The surface that this antibody Fv covered on YabP, a sporulation protein from Bacillota, was built mostly of β-strands, with adjoining loops. It mixed hydrophobic side chains with acidic and basic ones and offered backbone groups for hydrogen bonding.

The target sequence: MEENIKKHCVSINERKEVFIDGILKLDSFDKNEFLISTSKGYLHITGKDLTLGNMDMEKGTLSINGSIDSVSYLNSSTEQNKEGFFKKLFK

The starting heavy-chain and light-chain sequences: VH: QVQLQESGPGLVQPSQSLSITCTVSGFSLTLAEDHWVRQSPGKGLEWLGVIYNPGFPYYNAAFISRLSISKDNSKSQVFFKMNSLQTNDTAIYFCVRIDFFTGTADYWGQGTLVTVSA VL: DVLMTQTPLSLPVSLGDQASISCRSSQTLETEFIGAELEWYLQKPGQSPKLLIYKASNRASGVPDRFSGSGSGTDFTLKISRVEAADLGVYYCFQTFYYPLTFGGGTKLEIK

Numbering runs sequentially along each chain, not by an antibody scheme. All structures and outcomes here were computed, with no assay behind any verdict.

In the starting model, heavy-chain Y52 and light-chain Y99 hydrogen-bonded to the backbone of target L26. The heavy-chain loops lay around target D27 to D30 and reached M55, while the light-chain loops met target L24, K25 and K40 to Y42. Each mutant was made from the parent sequence, meaning the best design up to that point.

The first mutant combined heavy-chain T102S with light-chain T31L and T96Q. Heavy-chain T102 had no stable contact, light-chain T31 grazed target L24 and S39, and light-chain T96 hydrogen-bonded through its backbone to target K25. The predicted verdict was stabilizing for binding, and this became the parent sequence. The pose shifted, the leucine settled against target S39 and the backbone bond survived, though light-chain K55 lost its bond to target Y42. Added nonpolar packing may have helped, but no change was tested alone.

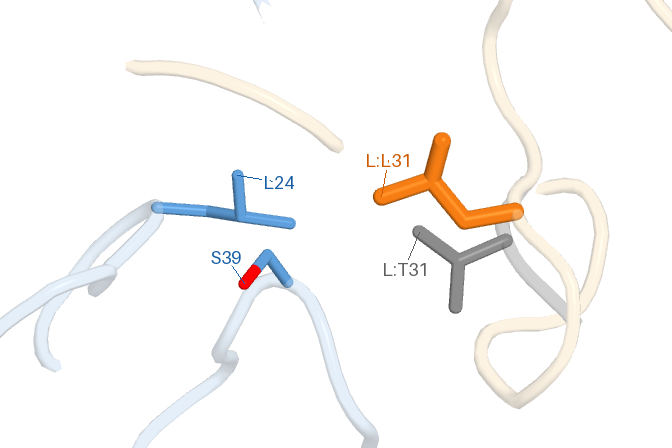
Light-chain T31L is shown with the old side chain in gray, the new in orange, and target L24 and S39 in blue. Here and below, any dashes link polar atoms that lie close in one sampled model; only those that persist from model to model count as bonds in the text.

Heavy-chain L31T and F56V came with light-chain Y99K. The leucine had touched target S28, F29 and E33, the phenylalanine F29 and L52, and the tyrosine K25, M57 and the L26 backbone. Summed up briefly, the prediction was much worse. No reliable pose emerged, so explanations are tentative: nonpolar surface was removed, and a lysine near target K25 could have been repelled.

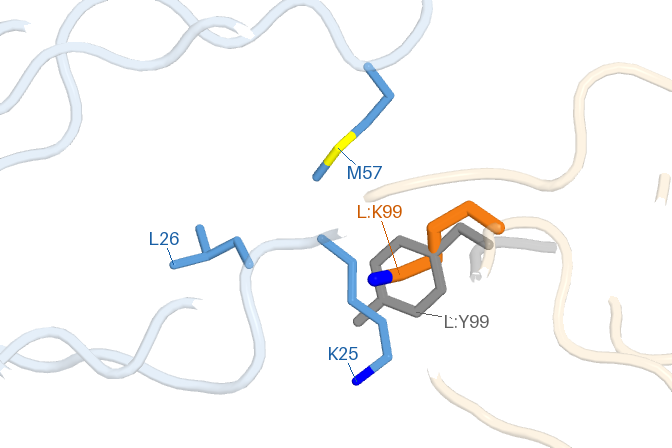
Light-chain Y99K is laid onto the parent's pose beside target K25, L26 and M57.

Another mutant carried heavy-chain T30I and L31F with light-chain L101D. The threonine had no steady partner, heavy-chain L31 lay on target S28, F29 and E33, and light-chain L101 brushed target K25. Versus the parent sequence, it was predicted to bind worse. In a shifted pose the phenylalanine met target D30, while light-chain D101 and E32 formed salt bridges with target K25 and K40, respectively. These apparently did not compensate for lost light-chain packing on target S37 and S39.

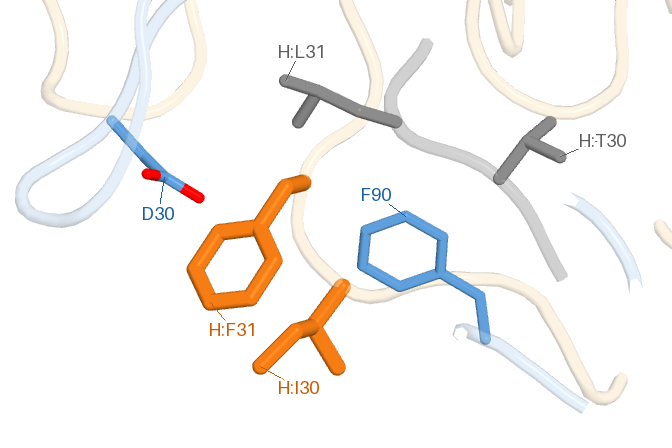
Heavy-chain L31F and T30I appear with target D30 and F90, the parent laid onto the new pose.

Heavy-chain E33N and F101M accompanied light-chain Q96T. The glutamate had rested on target S28, the phenylalanine on L35, Y42, N81 and F85, and the glutamine's backbone had bonded to K25. So changed, the binder was expected to bind about as strongly, and the parent sequence stayed. The asparagine added a bond to the target D27 backbone, and the methionine touched target L35 and K82. The threonine kept the bond to target K25, as suits an interaction made by the main chain.

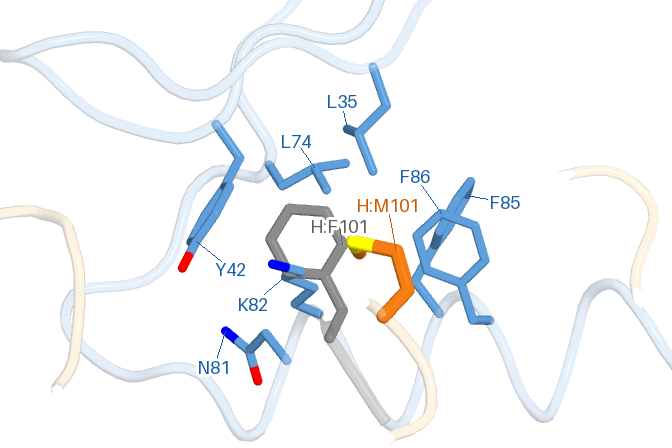
Heavy-chain F101M is drawn among target L35, Y42, L74, N81, K82, F85 and F86.

The next changes were all heavy-chain: F56Y, D99S, F101M and T104E. The first ring had touched target F29 and L52, the second L35, Y42, N81 and F85, while the aspartate and threonine lacked steady contacts. Predicted binding went up, and all four entered the parent sequence. The tyrosine also reached target M55, the methionine kept only L35, and light-chain I34 left target S37. The tyrosine's longer reach plausibly contributed, although indirect effects of the other changes could not be excluded.

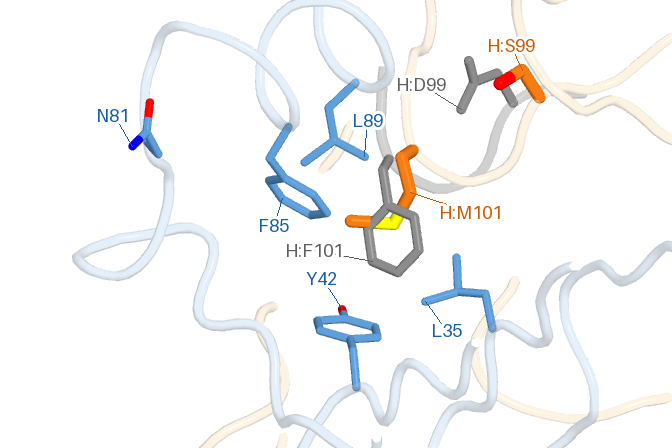
Heavy-chain F101M and D99S appear with target L35, Y42, N81, F85 and L89.

Heavy-chain T30I, L31R and P54Y were joined by light-chain F33Y. The threonine had no stable contact; the leucine had covered target S28 to D30 and E33, the proline F29 and D30, and the phenylalanine K40. The computed verdict was strongly destabilizing for binding. The arginine formed a salt bridge with target D30 and heavy-chain Y54 bonded to the target K31 backbone, but neither packed on F29, and heavy-chain Y52 lost target S28. The new polar bonds perhaps failed to repay that packing.

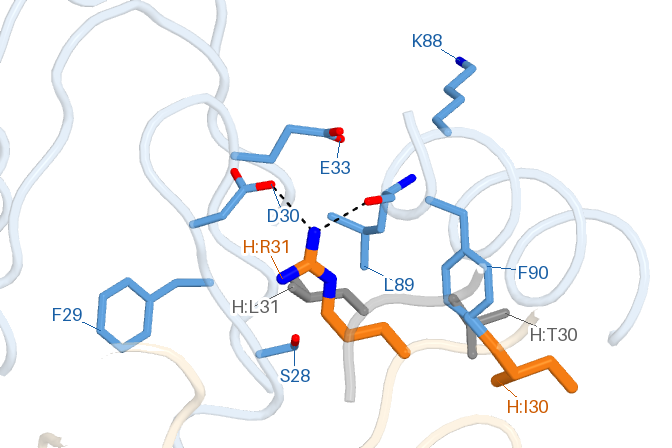
Heavy-chain L31R and T30I appear with target S28, F29, D30, E33 and K88 to F90.

Heavy-chain E33N and Y58L were paired with light-chain E30D and E37Q. Heavy-chain E33 had hydrogen-bonded to target S28, and the tyrosine had lain on target M55 and M57. Light-chain E37 had bonded to target Y42, whereas light-chain E30 had no steady partner. In short, the prediction was far worse. The pose moved, and although the new amides made hydrogen bonds, the leucine reached only target M55. Aromatic rings pack well against methionine, so losing this one was a likely cost.

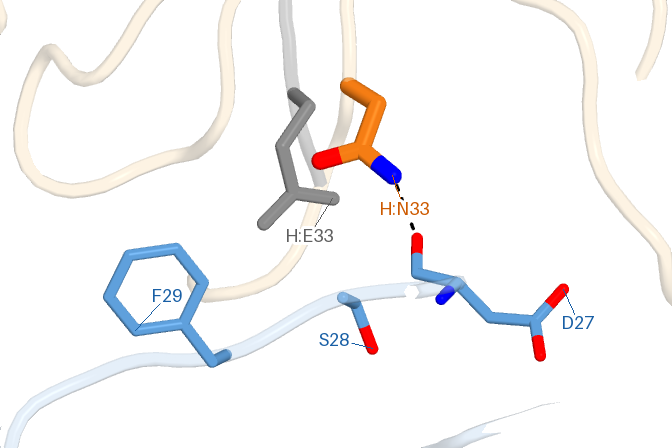
Heavy-chain E33N is shown beside target D27, S28 and F29.

Heavy-chain Y52W and F100Y came with light-chain Q96T. The tyrosine had bonded to target L26 and packed there and on S28 and F29; the phenylalanine had touched target D27, L35 and Y42; the glutamine's backbone had held K25. Against the parent sequence, modelled binding was far worse, with no dependable pose. Tryptophan, bulkier and lacking the bonding hydroxyl, was a reasonable suspect.

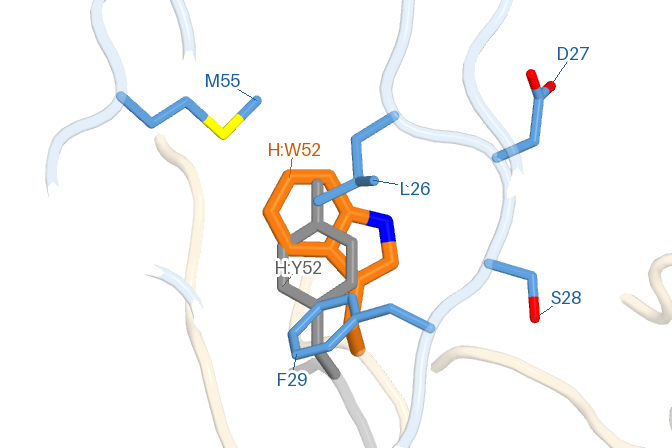
Heavy-chain Y52W is drawn with target L26 to F29 and M55.

A further mutant had heavy-chain S102R with light-chain F33I and Y99I. The serine had no lasting contact, the phenylalanine lay on target K40, and the tyrosine engaged target K25 and the L26 backbone. With these changes, the binder was expected to bind much less strongly. It could not be placed with confidence. Isoleucine cannot supply the tyrosine's side-chain hydrogen bond, which may explain part of the loss.

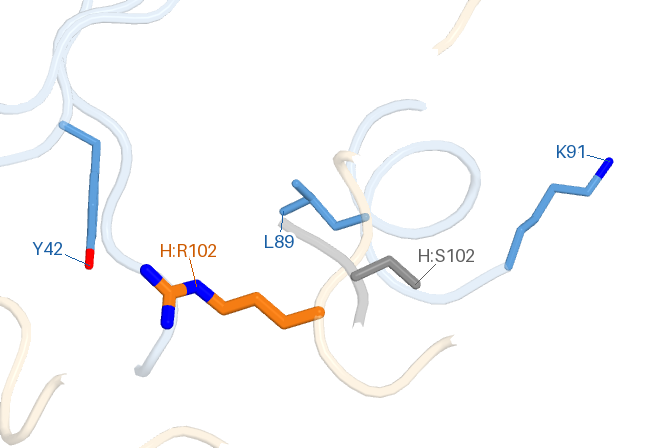
Heavy-chain S102R is laid onto the parent's pose with target Y42, L89 and K91.

Heavy-chain Y56S and light-chain F33T and F97L replaced rings that had rested, respectively, on target F29, L52 and M55, on K40, and on L24. Predicted binding went down sharply, and the pose was uncertain. Smaller side chains probably left hydrophobic surface uncovered beneath both chains.

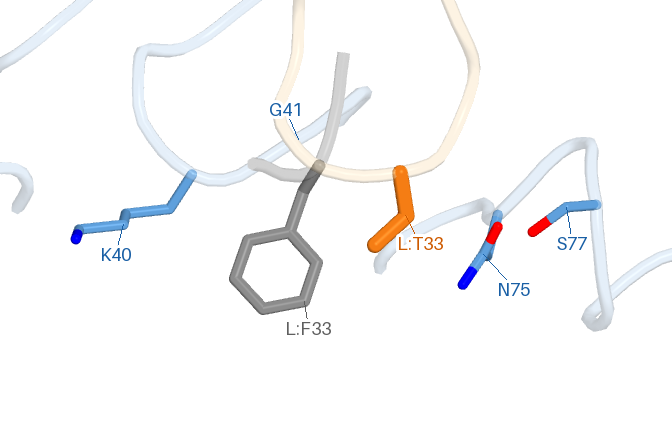
Light-chain F33T is laid onto the parent's pose with target K40, G41, N75 and S77.

Heavy-chain L31V and Y52R were combined with light-chain E37L. The leucine had covered target S28 to D30 and E33, the tyrosine had engaged L26, S28 and F29, and the glutamate had bonded to target Y42. The predicted effect on binding was severely destabilizing. No trustworthy pose resulted, but replacing the hydrogen-bond partners of target L26 and Y42 was a plausible cause.

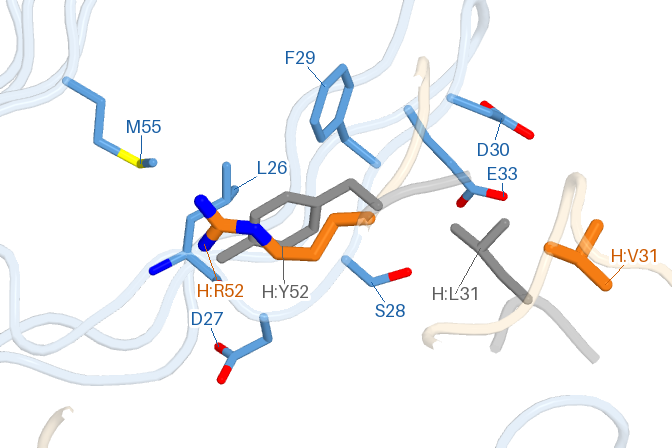
Heavy-chain Y52R and L31V are laid onto the parent's pose with target L26 to D30, E33 and M55.

Heavy-chain L31R and F100P went with light-chain Q96N and Y98Q. The leucine had touched target S28 to D30 and E33, the phenylalanine D27, L35 and Y42, the glutamine K25, and the tyrosine L24. In a word, the prediction was neutral, and the parent sequence was retained. The proline and asparagine made only glancing contact, while light-chain Q98 still met target L24. A salt bridge from the arginine to target D30, and a new backbone bond between light-chain Y99 and target L24, may have offset the losses.

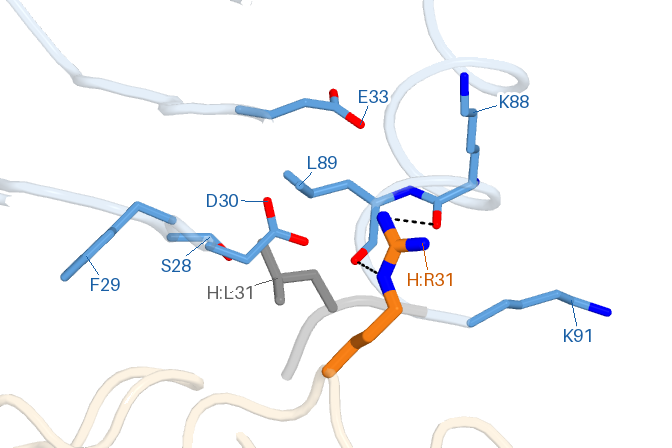
Heavy-chain L31R appears with target S28 to D30, E33, K88, L89 and K91.

Light-chain F33V, I34V and F97V altered residues that had lain on target K40, on G41 and Y42, and on L24, respectively. Compared with the parent sequence, this mutant was modelled to bind worse. The first valine met target N75 instead, the second kept only Y42, and the third merely skimmed L24 and K25. Valine was probably too short to preserve the packing, despite a new salt bridge from light-chain E32 to target K40.

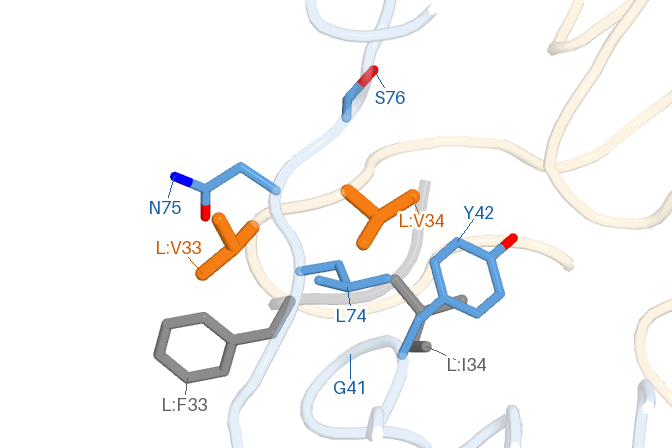
Light-chain I34V and F33V appear with target G41, Y42 and L74 to S76, the parent laid onto the new pose.

Heavy-chain Y58S and F100P accompanied light-chain Y99K. Their rings had engaged, in order, target M55 and M57; D27, L35 and Y42; and K25 and L26. Thus changed, the binder was predicted to hold the target far less strongly, and no clear pose was found. Since the proline had appeared in a neutral mutant, suspicion fell mainly on the lost tyrosines.

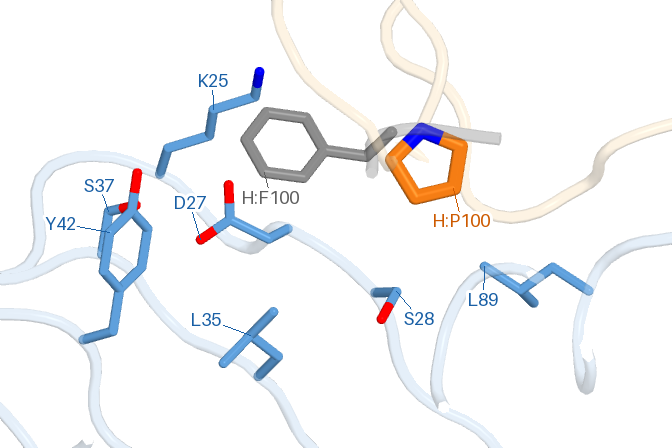
Heavy-chain F100P is drawn with target K25, D27, S28, L35, S37, Y42 and L89.

Heavy-chain L29Y came with light-chain I34L and Q96W. The old leucine had touched target K91, the isoleucine G41 and Y42, and the glutamine's backbone K25. Computed binding stayed roughly put, and the changes were not kept. The pose shifted and the tyrosine found no steady partner, but both light-chain replacements preserved their contacts, which probably accounted for the tolerance.

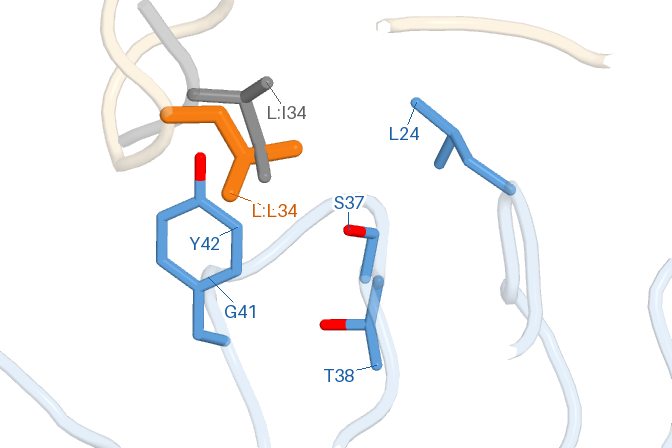
Light-chain I34L is shown with target L24, S37, T38, G41 and Y42.

Heavy-chain Y56H and Y58G joined light-chain Y98P. These tyrosines had covered target F29, L52 and M55; M55 and M57; and L24, respectively. The modelled verdict was heavily destabilizing for binding. In an altered pose, the histidine kept target F29 and L52 and the proline kept L24, but the glycine held nothing, and other contacts with target S28, D30 and S39 were lost. Uncovering the target methionines seemed the likeliest cause.

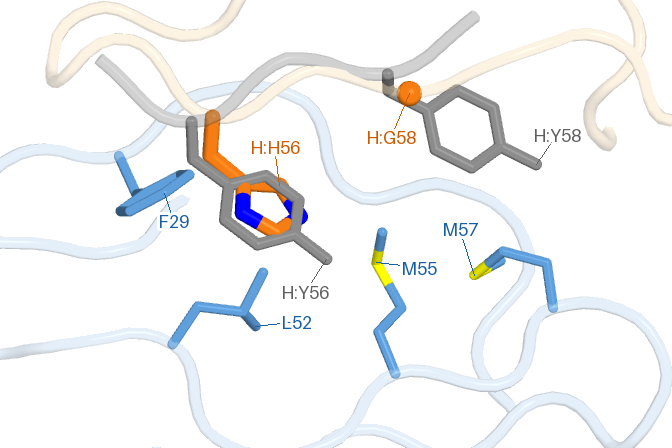
Heavy-chain Y56H and Y58G appear with target F29, L52, M55 and M57.

Heavy-chain P54Y, Y56L and F100V were combined with light-chain F97Y. The old residues had touched, in order, target F29 and D30; F29, L52 and M55; D27, L35 and Y42; and L24. Put briefly, the prediction was much worse. Without a credible pose, contacts could not explain it, though disturbed packing around target F29 was possible.

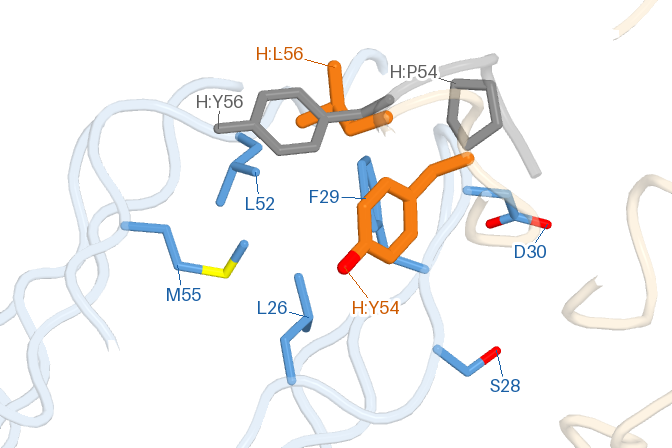
Heavy-chain P54Y and Y56L are laid onto the parent's pose with target L26, S28 to D30, L52 and M55.

Heavy-chain E33A came with two reversions, heavy-chain S102T and light-chain Q96T. The glutamate had packed against and hydrogen-bonded to target S28, the serine had no stable contact, and the glutamine's backbone had bonded to target K25. Versus the parent sequence, this mutant was predicted to bind better, and it was adopted. The alanine only grazed target D27, but heavy-chain Y52 gained packing on that residue and heavy-chain F100 on target K25, whose backbone bond from the light chain persisted. Removing an acid near target D27 may have helped. Asparagine had also done so in mutants that did not improve, so small size or the accompanying changes may have mattered too.

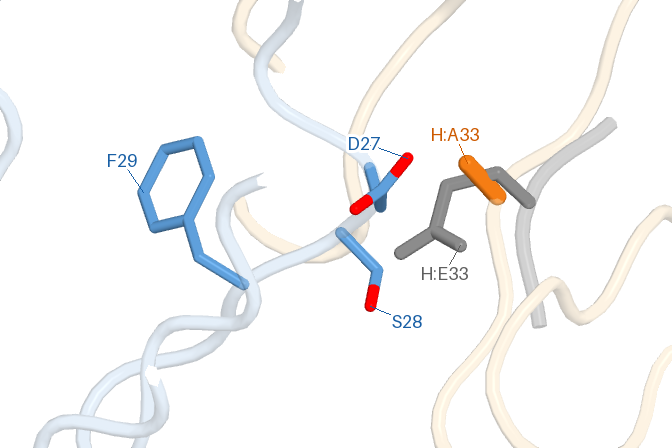
Heavy-chain E33A is shown beside target D27, S28 and F29.

That mutant was the best overall, with a confidently modelled interface and far better predicted binding than the start. It carried heavy-chain E33A, F56Y, D99S, F101M and T104E, and light-chain T31L.

The final sequences: VH: QVQLQESGPGLVQPSQSLSITCTVSGFSLTLAADHWVRQSPGKGLEWLGVIYNPGYPYYNAAFISRLSISKDNSKSQVFFKMNSLQTNDTAIYFCVRISFMTGEADYWGQGTLVTVSA VL: DVLMTQTPLSLPVSLGDQASISCRSSQTLELEFIGAELEWYLQKPGQSPKLLIYKASNRASGVPDRFSGSGSGTDFTLKISRVEAADLGVYYCFQTFYYPLTFGGGTKLEIK

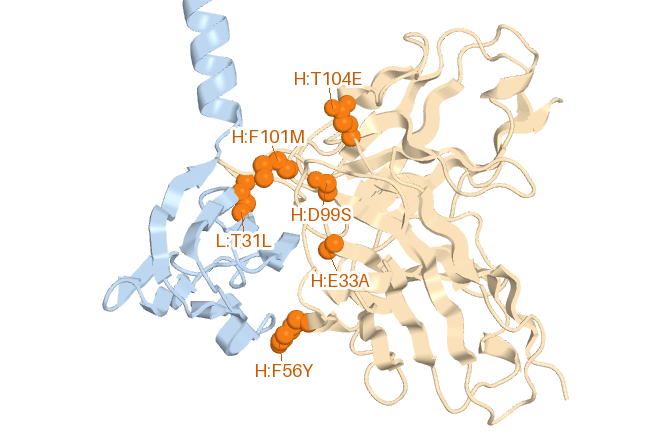
The whole final complex shows the target in pale blue, the binder in pale orange, and side chains differing from the start as orange spheres.

The predictions favored tyrosines at heavy-chain 52 and light-chain 99, where a ring could pack on the strand while its hydroxyl bonded to the target L26 backbone. They also favored aromatic rings at heavy-chain 56 and 58 over target F29, L52, M55 and M57, with proline retained at heavy-chain 54. On the light-chain side, they favored substantial hydrophobic residues at 31, 33, 34 and 97 against target L24 and S39 to Y42, and glutamate at light-chain 37 to bond with target Y42. Alanine suited heavy-chain 33, while light-chain 96, which bonded through its backbone, accepted varied side chains.

Because changes always came in groups, these preferences remain inferences. The patterns to avoid were shrinking several hydrophobic contacts together, replacing the backbone-binding tyrosines, and trading packing for salt bridges, which at best left predicted binding about the same.